# Mutations at the interface of a nanobody with an Rdx family protein

Target, an Rdx family protein: MKIEIEYCVPCGYLPRATEAQTRLLEEFGNRLEAVALKTGRKGVFTFRADGEVIYEKPDVFDIEKIVAEVRSRLPEEPGVQPEGRDLLMGKKH

Starting nanobody, numbered sequentially along the chain: QVQLQESGGGLVQAGGSLRLSCAASGSISSLYEMTWYRQAPGKQREWVATMFSDGMIEYASSVEGRFTLSRDNAKNTVYLQMNSLKPEDTAVYYCNLYSGGTDYWGQGTQVTVSS

Backbone model:
């Protein structure tokens, strides 16, 4: 599975895009082929899994919902350990 | 660290007007976006309007022509002028500031539109 994160360059969305890329790679590792950043036109912030939109602005951004959507699209692995605890510092409540 | 305070909610009759305020305190990066969302009971939080860092504004189709977003930079405050209010506008209105990769959220302000 390839993930693409298209972000608005002039909107200052690179920090959010890189944080999301890191979160996805830390969660899934080798289960993902790539998490690519793509420069986008004004107003864009879109996540695609194998070309299918799984998040698009202006929907409320929630990285944990995106992680869950990616997980639902990956094959179930036999004996998979429970997911790690919530590691996102700003979302731990 | 940024803190947001919403105000201006209340009870109003259909066809009436309210002005919501979102006041920001603390340090804000040079590139930021201010967004209003709203959430009615039993529904998901929905987008209302966004002011982009370059001053461009976008509205949800359900509010376009009735709501106006504006900014007072001297007070670090964004306003949502809500005219021609309808009962379906009843919700908790949330201010969001996106700055430097981080979302900041206000506590919300209740708007109730009676028929």
């Amino acid at each position: 599975m390839k993930i693409e994160i298209e972000y608005c360059v002039p909107c200052g969305y690179l920090p959010r895009a890189t944080e999301a890329q890191t979160r996805l790679l830390e969660e899934f590792g080798n289960r993902l082929e790539a998490v690519a950043l793509k420069t986008g036109r004004k107003g864009v912030f879109t996540f695609r899994a194998d070309g299918e939109v799984i998040y698009e602005k202006p929907d409320v951004f929630d990285i944990e919902k995106i992680v869950a959507e990616v997980r639902s699209r990956l094959p179930e692995e036999p004996g998979v350990q429970p997911e790690g605890r919530d590691l996102l510092m700003g979302k731990k409540h | 660290q940024v803190q947001l305070q919403e105000s201006g909610g209340g009870l109003v009759q259909a066809g009436g007007s309210l002005r919501l305020s979102c006041a920001a305190s603390g340090s804000i990066s040079s590139l930021y976006e201010m967004t209003w969302y709203r959430q009615a009971p039993g529904k998901q939080r929905e987008w209302v309007a966004t002011m982009f860092s370059d001053g461009m504004i976008e509205y949800a189709s359900s509010v376009e022509g009735r709501f106006t977003l504006s900014r007072d930079n001297a007070k670090n405050t964004v306003y949502l002028q809500m005219n021609s209010l309808k009962p379906e506008d009843t919700a908790v209105y949330y201010c969001n500031l996106y700055s430097g990769g981080t979302d900041y959220w206000g506590q919300g302000t209740q708007v109730t539109v009676s028929s």

All structures and outcomes here are computed predictions, and none is measured in an assay.

## The contacts with target Lys42, Lys57 and Arg16

The binder is first altered by changing aspartate 54 to glutamine and threonine 102 to tyrosine. Asp54, in CDR2, forms a salt bridge with target Lys42, while Thr102, in CDR3, grazes target Arg16. The predicted grip is greatly loosened, and the starting design remains the reference for comparison. No reliable placement emerges for the mutant. Neutral glutamine cannot form the salt bridge, but the bulky tyrosine may also contribute.

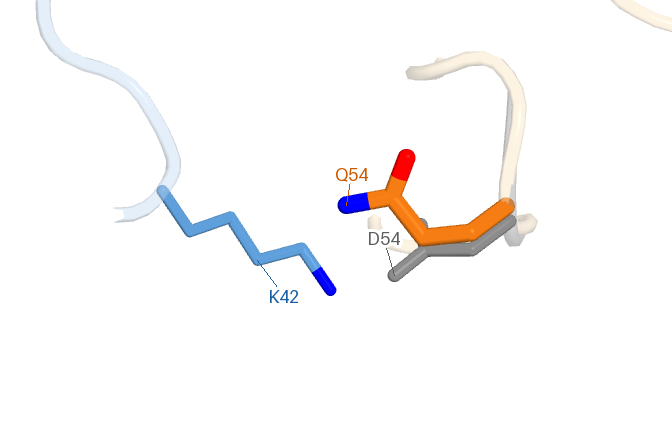
Aspartate 54 to glutamine near target Lys42, overlaid on the earlier pose, with the old side chain gray, the new one orange and target residues blue. Throughout, dashed lines are the polar contacts of just the one model drawn; the description keeps to bonds found in a majority of the models.

The next mutation is methionine 56 to glutamine, at a CDR2 residue that lies against target Lys42. Its predicted effect on binding is positive, and this mutant becomes the reference. Gln56 hydrogen bonds to Lys42, and the backbone of binder Gly101 gains a hydrogen bond to target Arg16. A polar amide may suit the surroundings of a charged lysine better than greasy methionine.

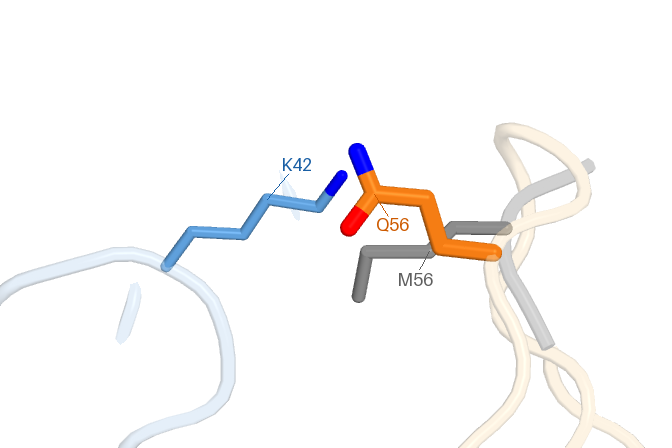
Methionine 56 to glutamine beside target Lys42.

In CDR1, glutamate 33 is changed to aspartate. Glu33 rests against and hydrogen bonds to target Tyr13, and forms a salt bridge with target Lys57. By the model's reckoning, the mutant is a far weaker binder than the reference, and it is set aside. Its position on the target is uncertain. Aspartate keeps the charge but is one methylene shorter, so reach probably matters here.

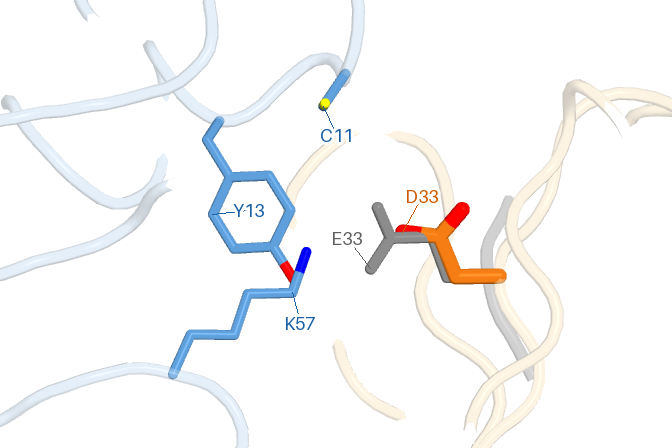
Glutamate 33 to aspartate, overlaid on the earlier pose, with target Cys11, Tyr13 and Lys57.

The binder is next altered by glutamine 56 to glutamate, glycine 101 to alanine and aspartate 103 to threonine. Gln56 bonds to target Lys42, while the Gly101 backbone and the Asp103 carboxylate hold target Arg16. The modelled grip is much looser, and the reference stands. Glu56 forms a salt bridge with Lys42 and binder Phe52 settles against that lysine, but binder Leu31 leaves target Cys11. Ala101 lies against target Pro15, and Thr103 offers Arg16 only a hydrogen bond. The weakened hold on Arg16 may outweigh the gains at Lys42.

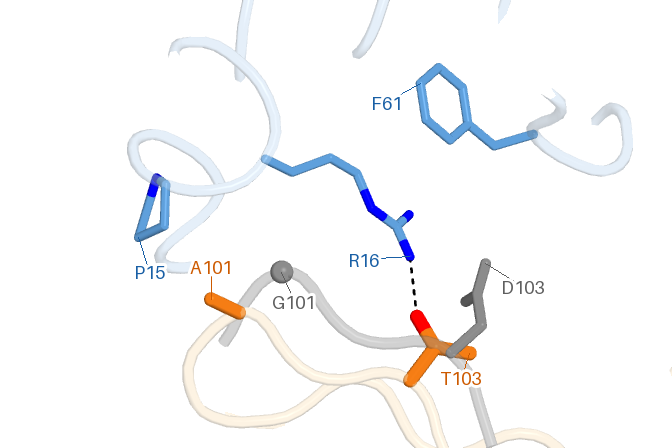
Glycine 101 to alanine and aspartate 103 to threonine, with target Pro15, Arg16 and Phe61.

Another mutant combines leucine 31 to glycine, glycine 100 to leucine and aspartate 103 to asparagine. Leu31 rests on target Cys11, Gly100 brushes target Pro15, and Asp103 pairs with target Arg16. The computed effect on binding is strongly negative, so none is kept. The model cannot place this binder with confidence. Loss of the charge facing Arg16 is one plausible cause, though the mutations are not separated.

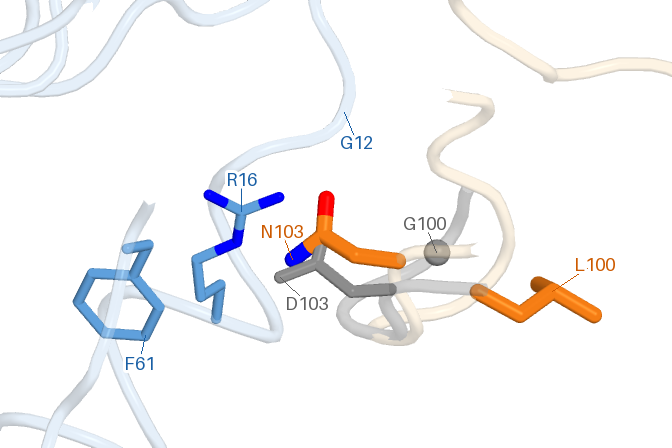
Aspartate 103 to asparagine and glycine 100 to leucine, with target Gly12, Arg16 and Phe61.

Changing glutamine 56 to glycine removes the side chain that hydrogen bonds to target Lys42. The model rates this mutant about as good a binder as the reference, which keeps Gln56. Gly56 has no persistent contact with the target. The hydrogen bond therefore seems dispensable, and the earlier gain may owe more to removing methionine than to adding glutamine.

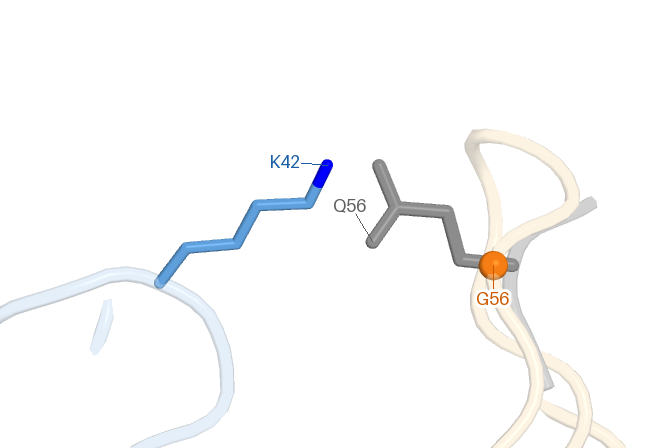
Glutamine 56 to glycine beside target Lys42.

## CDR2 and the surface around target Gly12 and Arg16

The binder is altered by leucine 31 to isoleucine and phenylalanine 52 to glutamine. Leu31 sits against target Cys11, and Phe52 skims target Gly43 and Lys57. The predicted grip tightens, and both mutations enter the reference. Ile31 only grazes target Pro10, Cys11 and Gly12, while Gln52 lightly touches target Lys42 and Gly43. These faint contacts do not explain the gain, and neither mutation can be credited alone.

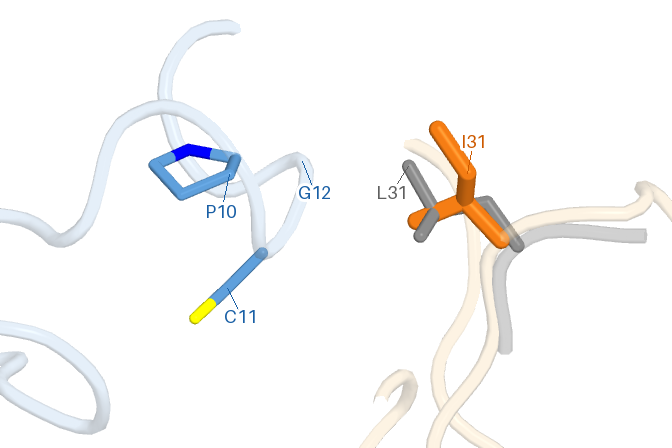
Leucine 31 to isoleucine, with target Pro10, Cys11 and Gly12.

Glutamine 52 to arginine is then paired with tyrosine 98 to leucine. Gln52 brushes target Lys42 and Gly43, whereas Tyr98, in CDR3, hydrogen bonds to the backbone of target Gly12 and lies against target Tyr13 and Arg16. The expected effect on binding is strongly negative, and the reference is unchanged. No dependable pose is found. Leucine lacks tyrosine's ring and hydroxyl, and Arg52 brings positive charge near a lysine, so either could be responsible.

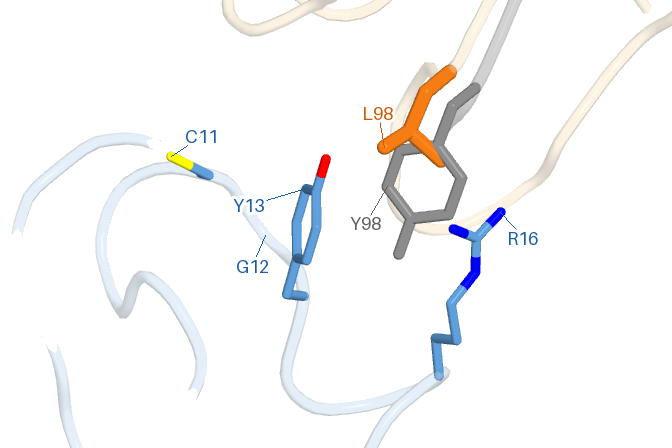
Tyrosine 98 to leucine, with target Cys11, Gly12, Tyr13 and Arg16.

The following mutant carries glutamine 52 to aspartate and threonine 102 to glutamine, at residues in light contact with target Lys42 and Gly43 and with target Arg16, respectively. By the model's reckoning it binds more weakly than the reference, and it is dropped. Asp52 forms a salt bridge with Lys42 and binder Ile31 settles on target Cys11, while Gln102 finds no lasting partner. Binder Tyr37 and Gly101 lose their hydrogen bonds to target Pro58 and Arg16, and binder Trp105 leaves target Val60. A local charge pair apparently fails to offset these wider losses.

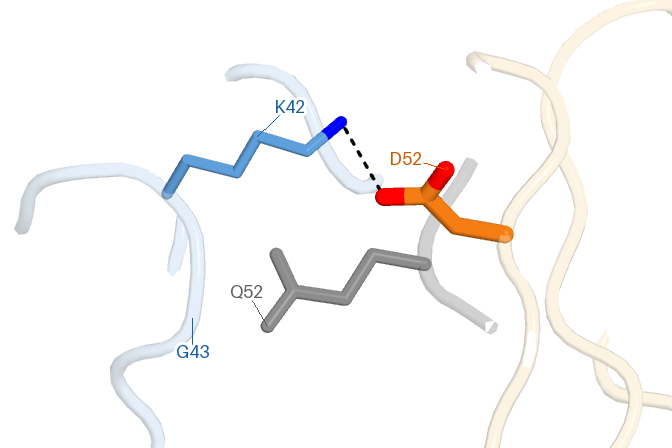
Glutamine 52 to aspartate, with target Lys42 and Gly43.

The binder is next altered by aspartate 54 to glycine and tyrosine 98 to asparagine. Asp54 lies against target Lys42 in a salt bridge, and Tyr98 spans target Gly12, Tyr13 and Arg16. The computed grip is greatly loosened, and both original residues stay. The arrangement of the complex is uncertain. Glycine has no charge to offer, and asparagine is probably too small to replace the tyrosine ring.

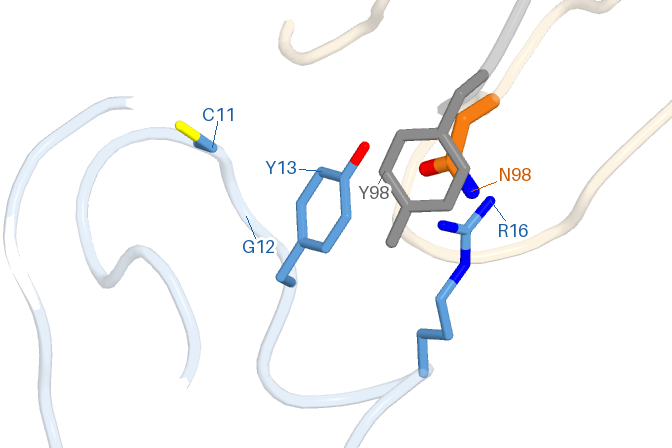
Tyrosine 98 to asparagine, with target Cys11, Gly12, Tyr13 and Arg16.

Aspartate 103 to asparagine is now made alone, at the residue that forms a salt bridge with target Arg16. The predicted effect on binding is strongly negative, so Asp103 is retained. The binder shifts, and Asn103 hydrogen bonds to the backbone of target Phe61. Binder Tyr37, Tyr98 and Gly101 lose their hydrogen bonds to target Pro58, Gly12 and Arg16, respectively. Because asparagine is nearly the same size as aspartate, the negative charge probably helps to position the whole binder.

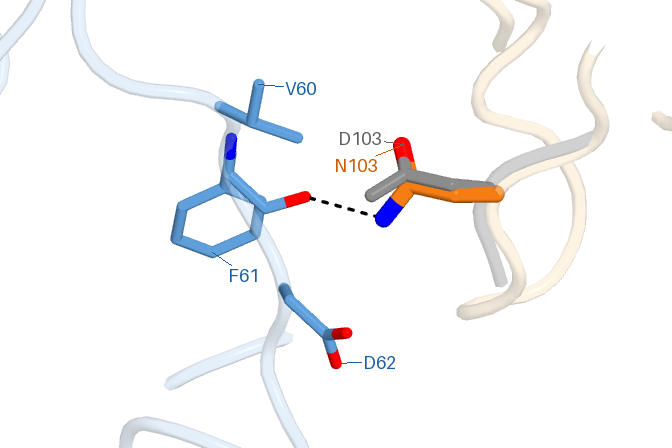
Aspartate 103 to asparagine, with the old binder overlaid on the new pose, near target Val60, Phe61 and Asp62.

Aspartate 54 to valine is combined with glycine 100 to leucine. Asp54 pairs with target Lys42, and Gly100 skims target Gly12 and Pro15. The model judges this mutant a weaker binder than the reference, which stands. Val54 makes no consistent target contact, Leu100 rests on Gly12, and binder Ile31 meets target Cys11. The added nonpolar contact seems not to repay the lost salt bridge, although leucine may carry its own cost.

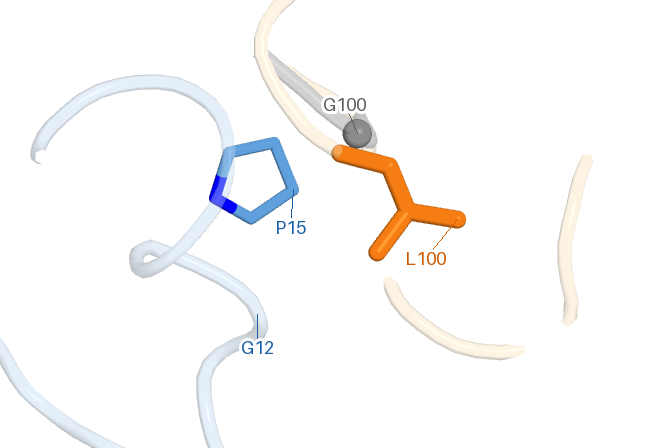
Glycine 100 to leucine, with target Gly12 and Pro15.

The binder is then altered by serine 53 to asparagine, tyrosine 98 to valine and glycine 101 to lysine. Ser53 grazes target Pro10 and Cys11, while Tyr98 and Gly101 hydrogen bond to target Gly12 and Arg16, respectively. The predicted grip is much looser, and the mutant is discarded. Asn53 has no stable partner. Val98 still lies against target Tyr13 and Arg16, and Lys101 against target Pro15 and Arg16, but the hydrogen bonds are gone. Their loss, along with a positive charge beside arginine, may account for the decline.

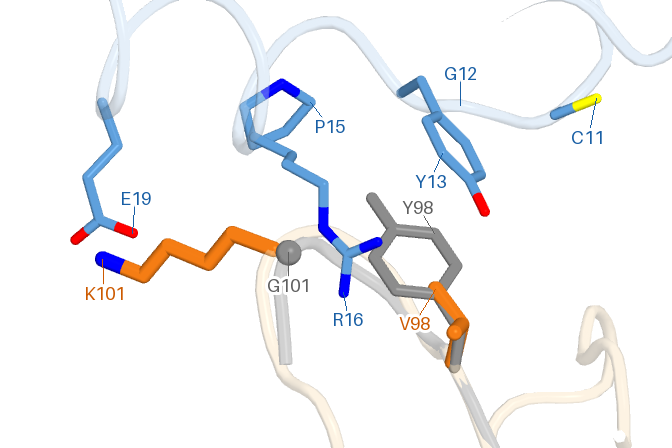
Glycine 101 to lysine and tyrosine 98 to valine, with target Gly12, Tyr13, Pro15 and Arg16 among the residues drawn.

## The target loop at Pro10 and Cys11 and the helix at Pro15

A further mutant carries isoleucine 31 to valine, serine 53 to tyrosine and glutamine 56 to tyrosine. Ile31 and Ser53 lightly touch the target loop around Pro10 and Cys11, and Gln56 by now only brushes target Lys42. The modelled effect on binding is positive, and this becomes the reference. Val31 and Tyr56 remain marginal, whereas Tyr53 lies against Pro10, Cys11 and Lys42. Its broad ring plausibly covers surface that serine cannot reach, though the contribution is not isolated.

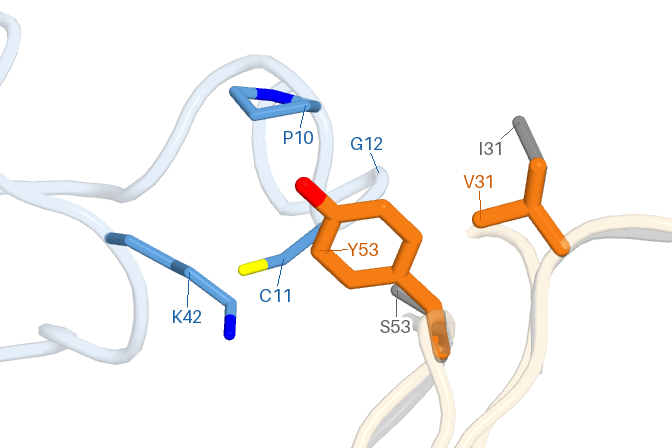
Serine 53 to tyrosine and isoleucine 31 to valine, with target Pro10, Cys11, Gly12 and Lys42.

Next come glutamine 52 to phenylalanine and tyrosine 53 to serine, both restoring starting residues. Gln52 grazes target Lys42 and Gly43, and Tyr53 covers target Pro10, Cys11 and Lys42. By the model's reckoning, the mutant is a weaker binder than the reference, and neither reversal is kept. Phe52 rests on Gly43, while Ser53 merely skims Pro10. This fits a useful role for Tyr53, but the return of phenylalanine could also matter.

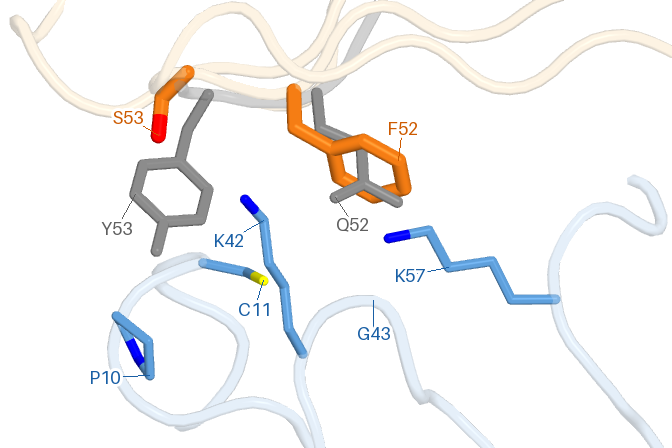
Tyrosine 53 to serine and glutamine 52 to phenylalanine, with target Pro10, Cys11, Lys42, Gly43 and Lys57.

The binder is altered by tyrosine 56 to arginine, glycine 100 to alanine and glycine 101 to serine. Tyr56 brushes target Lys42, Gly100 brushes target Gly12 and Pro15, and the Gly101 backbone bonds to target Arg16. The expected grip is greatly loosened, leaving the reference in place. Arg56 lies along Lys42 and bonds to its backbone, and binder Gln52 bonds to target Lys57. Ala100 has no firm contact, while Ser101 bonds to the Gly12 backbone and meets Pro15. However, Arg16 loses its bond to position 101, binder Asp54 loses its salt bridge, and binder Trp105 leaves target Val60. The new contacts appear to displace more valuable ones.

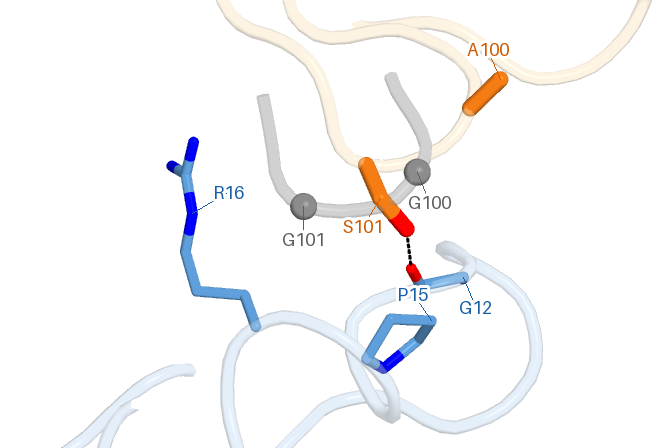
Glycine 101 to serine and glycine 100 to alanine, with target Gly12, Pro15 and Arg16.

Glycine 101 to methionine is paired with aspartate 103 to glutamate, changing residues that both hold target Arg16. The predicted effect on binding is strongly negative, and the reference stands. Glu103 preserves the salt bridge, but Met101 lies against target Pro15 without the backbone bond to Arg16. Every replacement of Gly101 behaves this way, suggesting that a side chain here disturbs the loop's fit, although the longer acid may share responsibility.

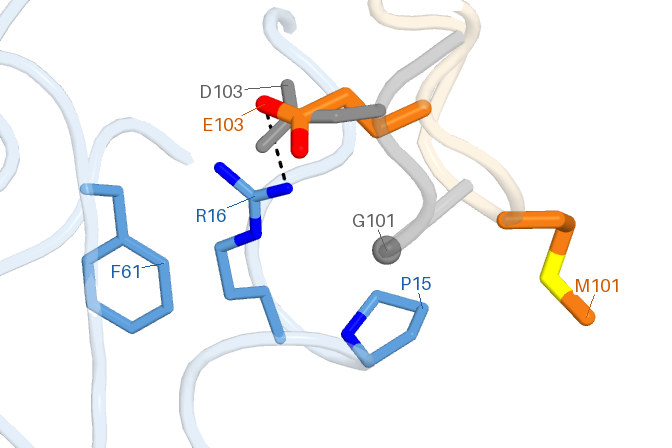
Glycine 101 to methionine and aspartate 103 to glutamate, with target Pro15, Arg16 and Phe61.

## What the target favors in a binder

The best design differs from the start by leucine 31 to valine, phenylalanine 52 to glutamine, serine 53 to tyrosine and methionine 56 to tyrosine. It is predicted to bind far better than the starting nanobody, with a confidently modelled interface.

Final sequence: QVQLQESGGGLVQAGGSLRLSCAASGSISSVYEMTWYRQAPGKQREWVATMQYDGYIEYASSVEGRFTLSRDNAKNTVYLQMNSLKPEDTAVYYCNLYSGGTDYWGQGTQVTVSS

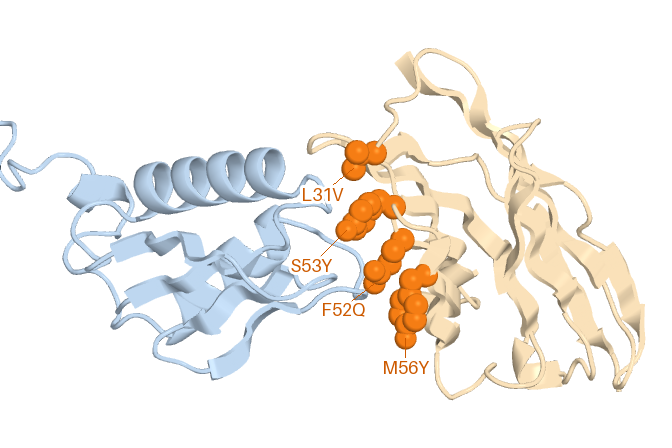
The final complex, with the target pale blue, the binder pale orange and side chains that differ from the start as orange spheres.

The predictions favor acidic binder residues facing the target's basic ones: Glu33 for Lys57, Asp54 for Lys42 and Asp103 for Arg16. Single mutations indicate that position 33, which also bonds to target Tyr13, needs glutamate's length, and that position 103 needs its charge. Support for Asp54 comes only from combined mutations.

Such combinations also favor tyrosine at binder position 98, against target Gly12, Tyr13 and Arg16, glycine at 101 for its backbone bond to Arg16, and tyrosine at 53 across target Pro10, Cys11 and Lys42. Binder framework residues Tyr37, Arg45, Trp47 and Trp105 hold the target loop at Pro58 and Val60, but replacements for them are untested.

Binder positions 31, 52 and 56 are peripheral and appear more accommodating. The predictions argue against shortening Glu33, neutralizing the acids, shrinking Tyr98 or adding a side chain at 101, and against gaining a salt bridge at Lys42 at the expense of the hold on Arg16.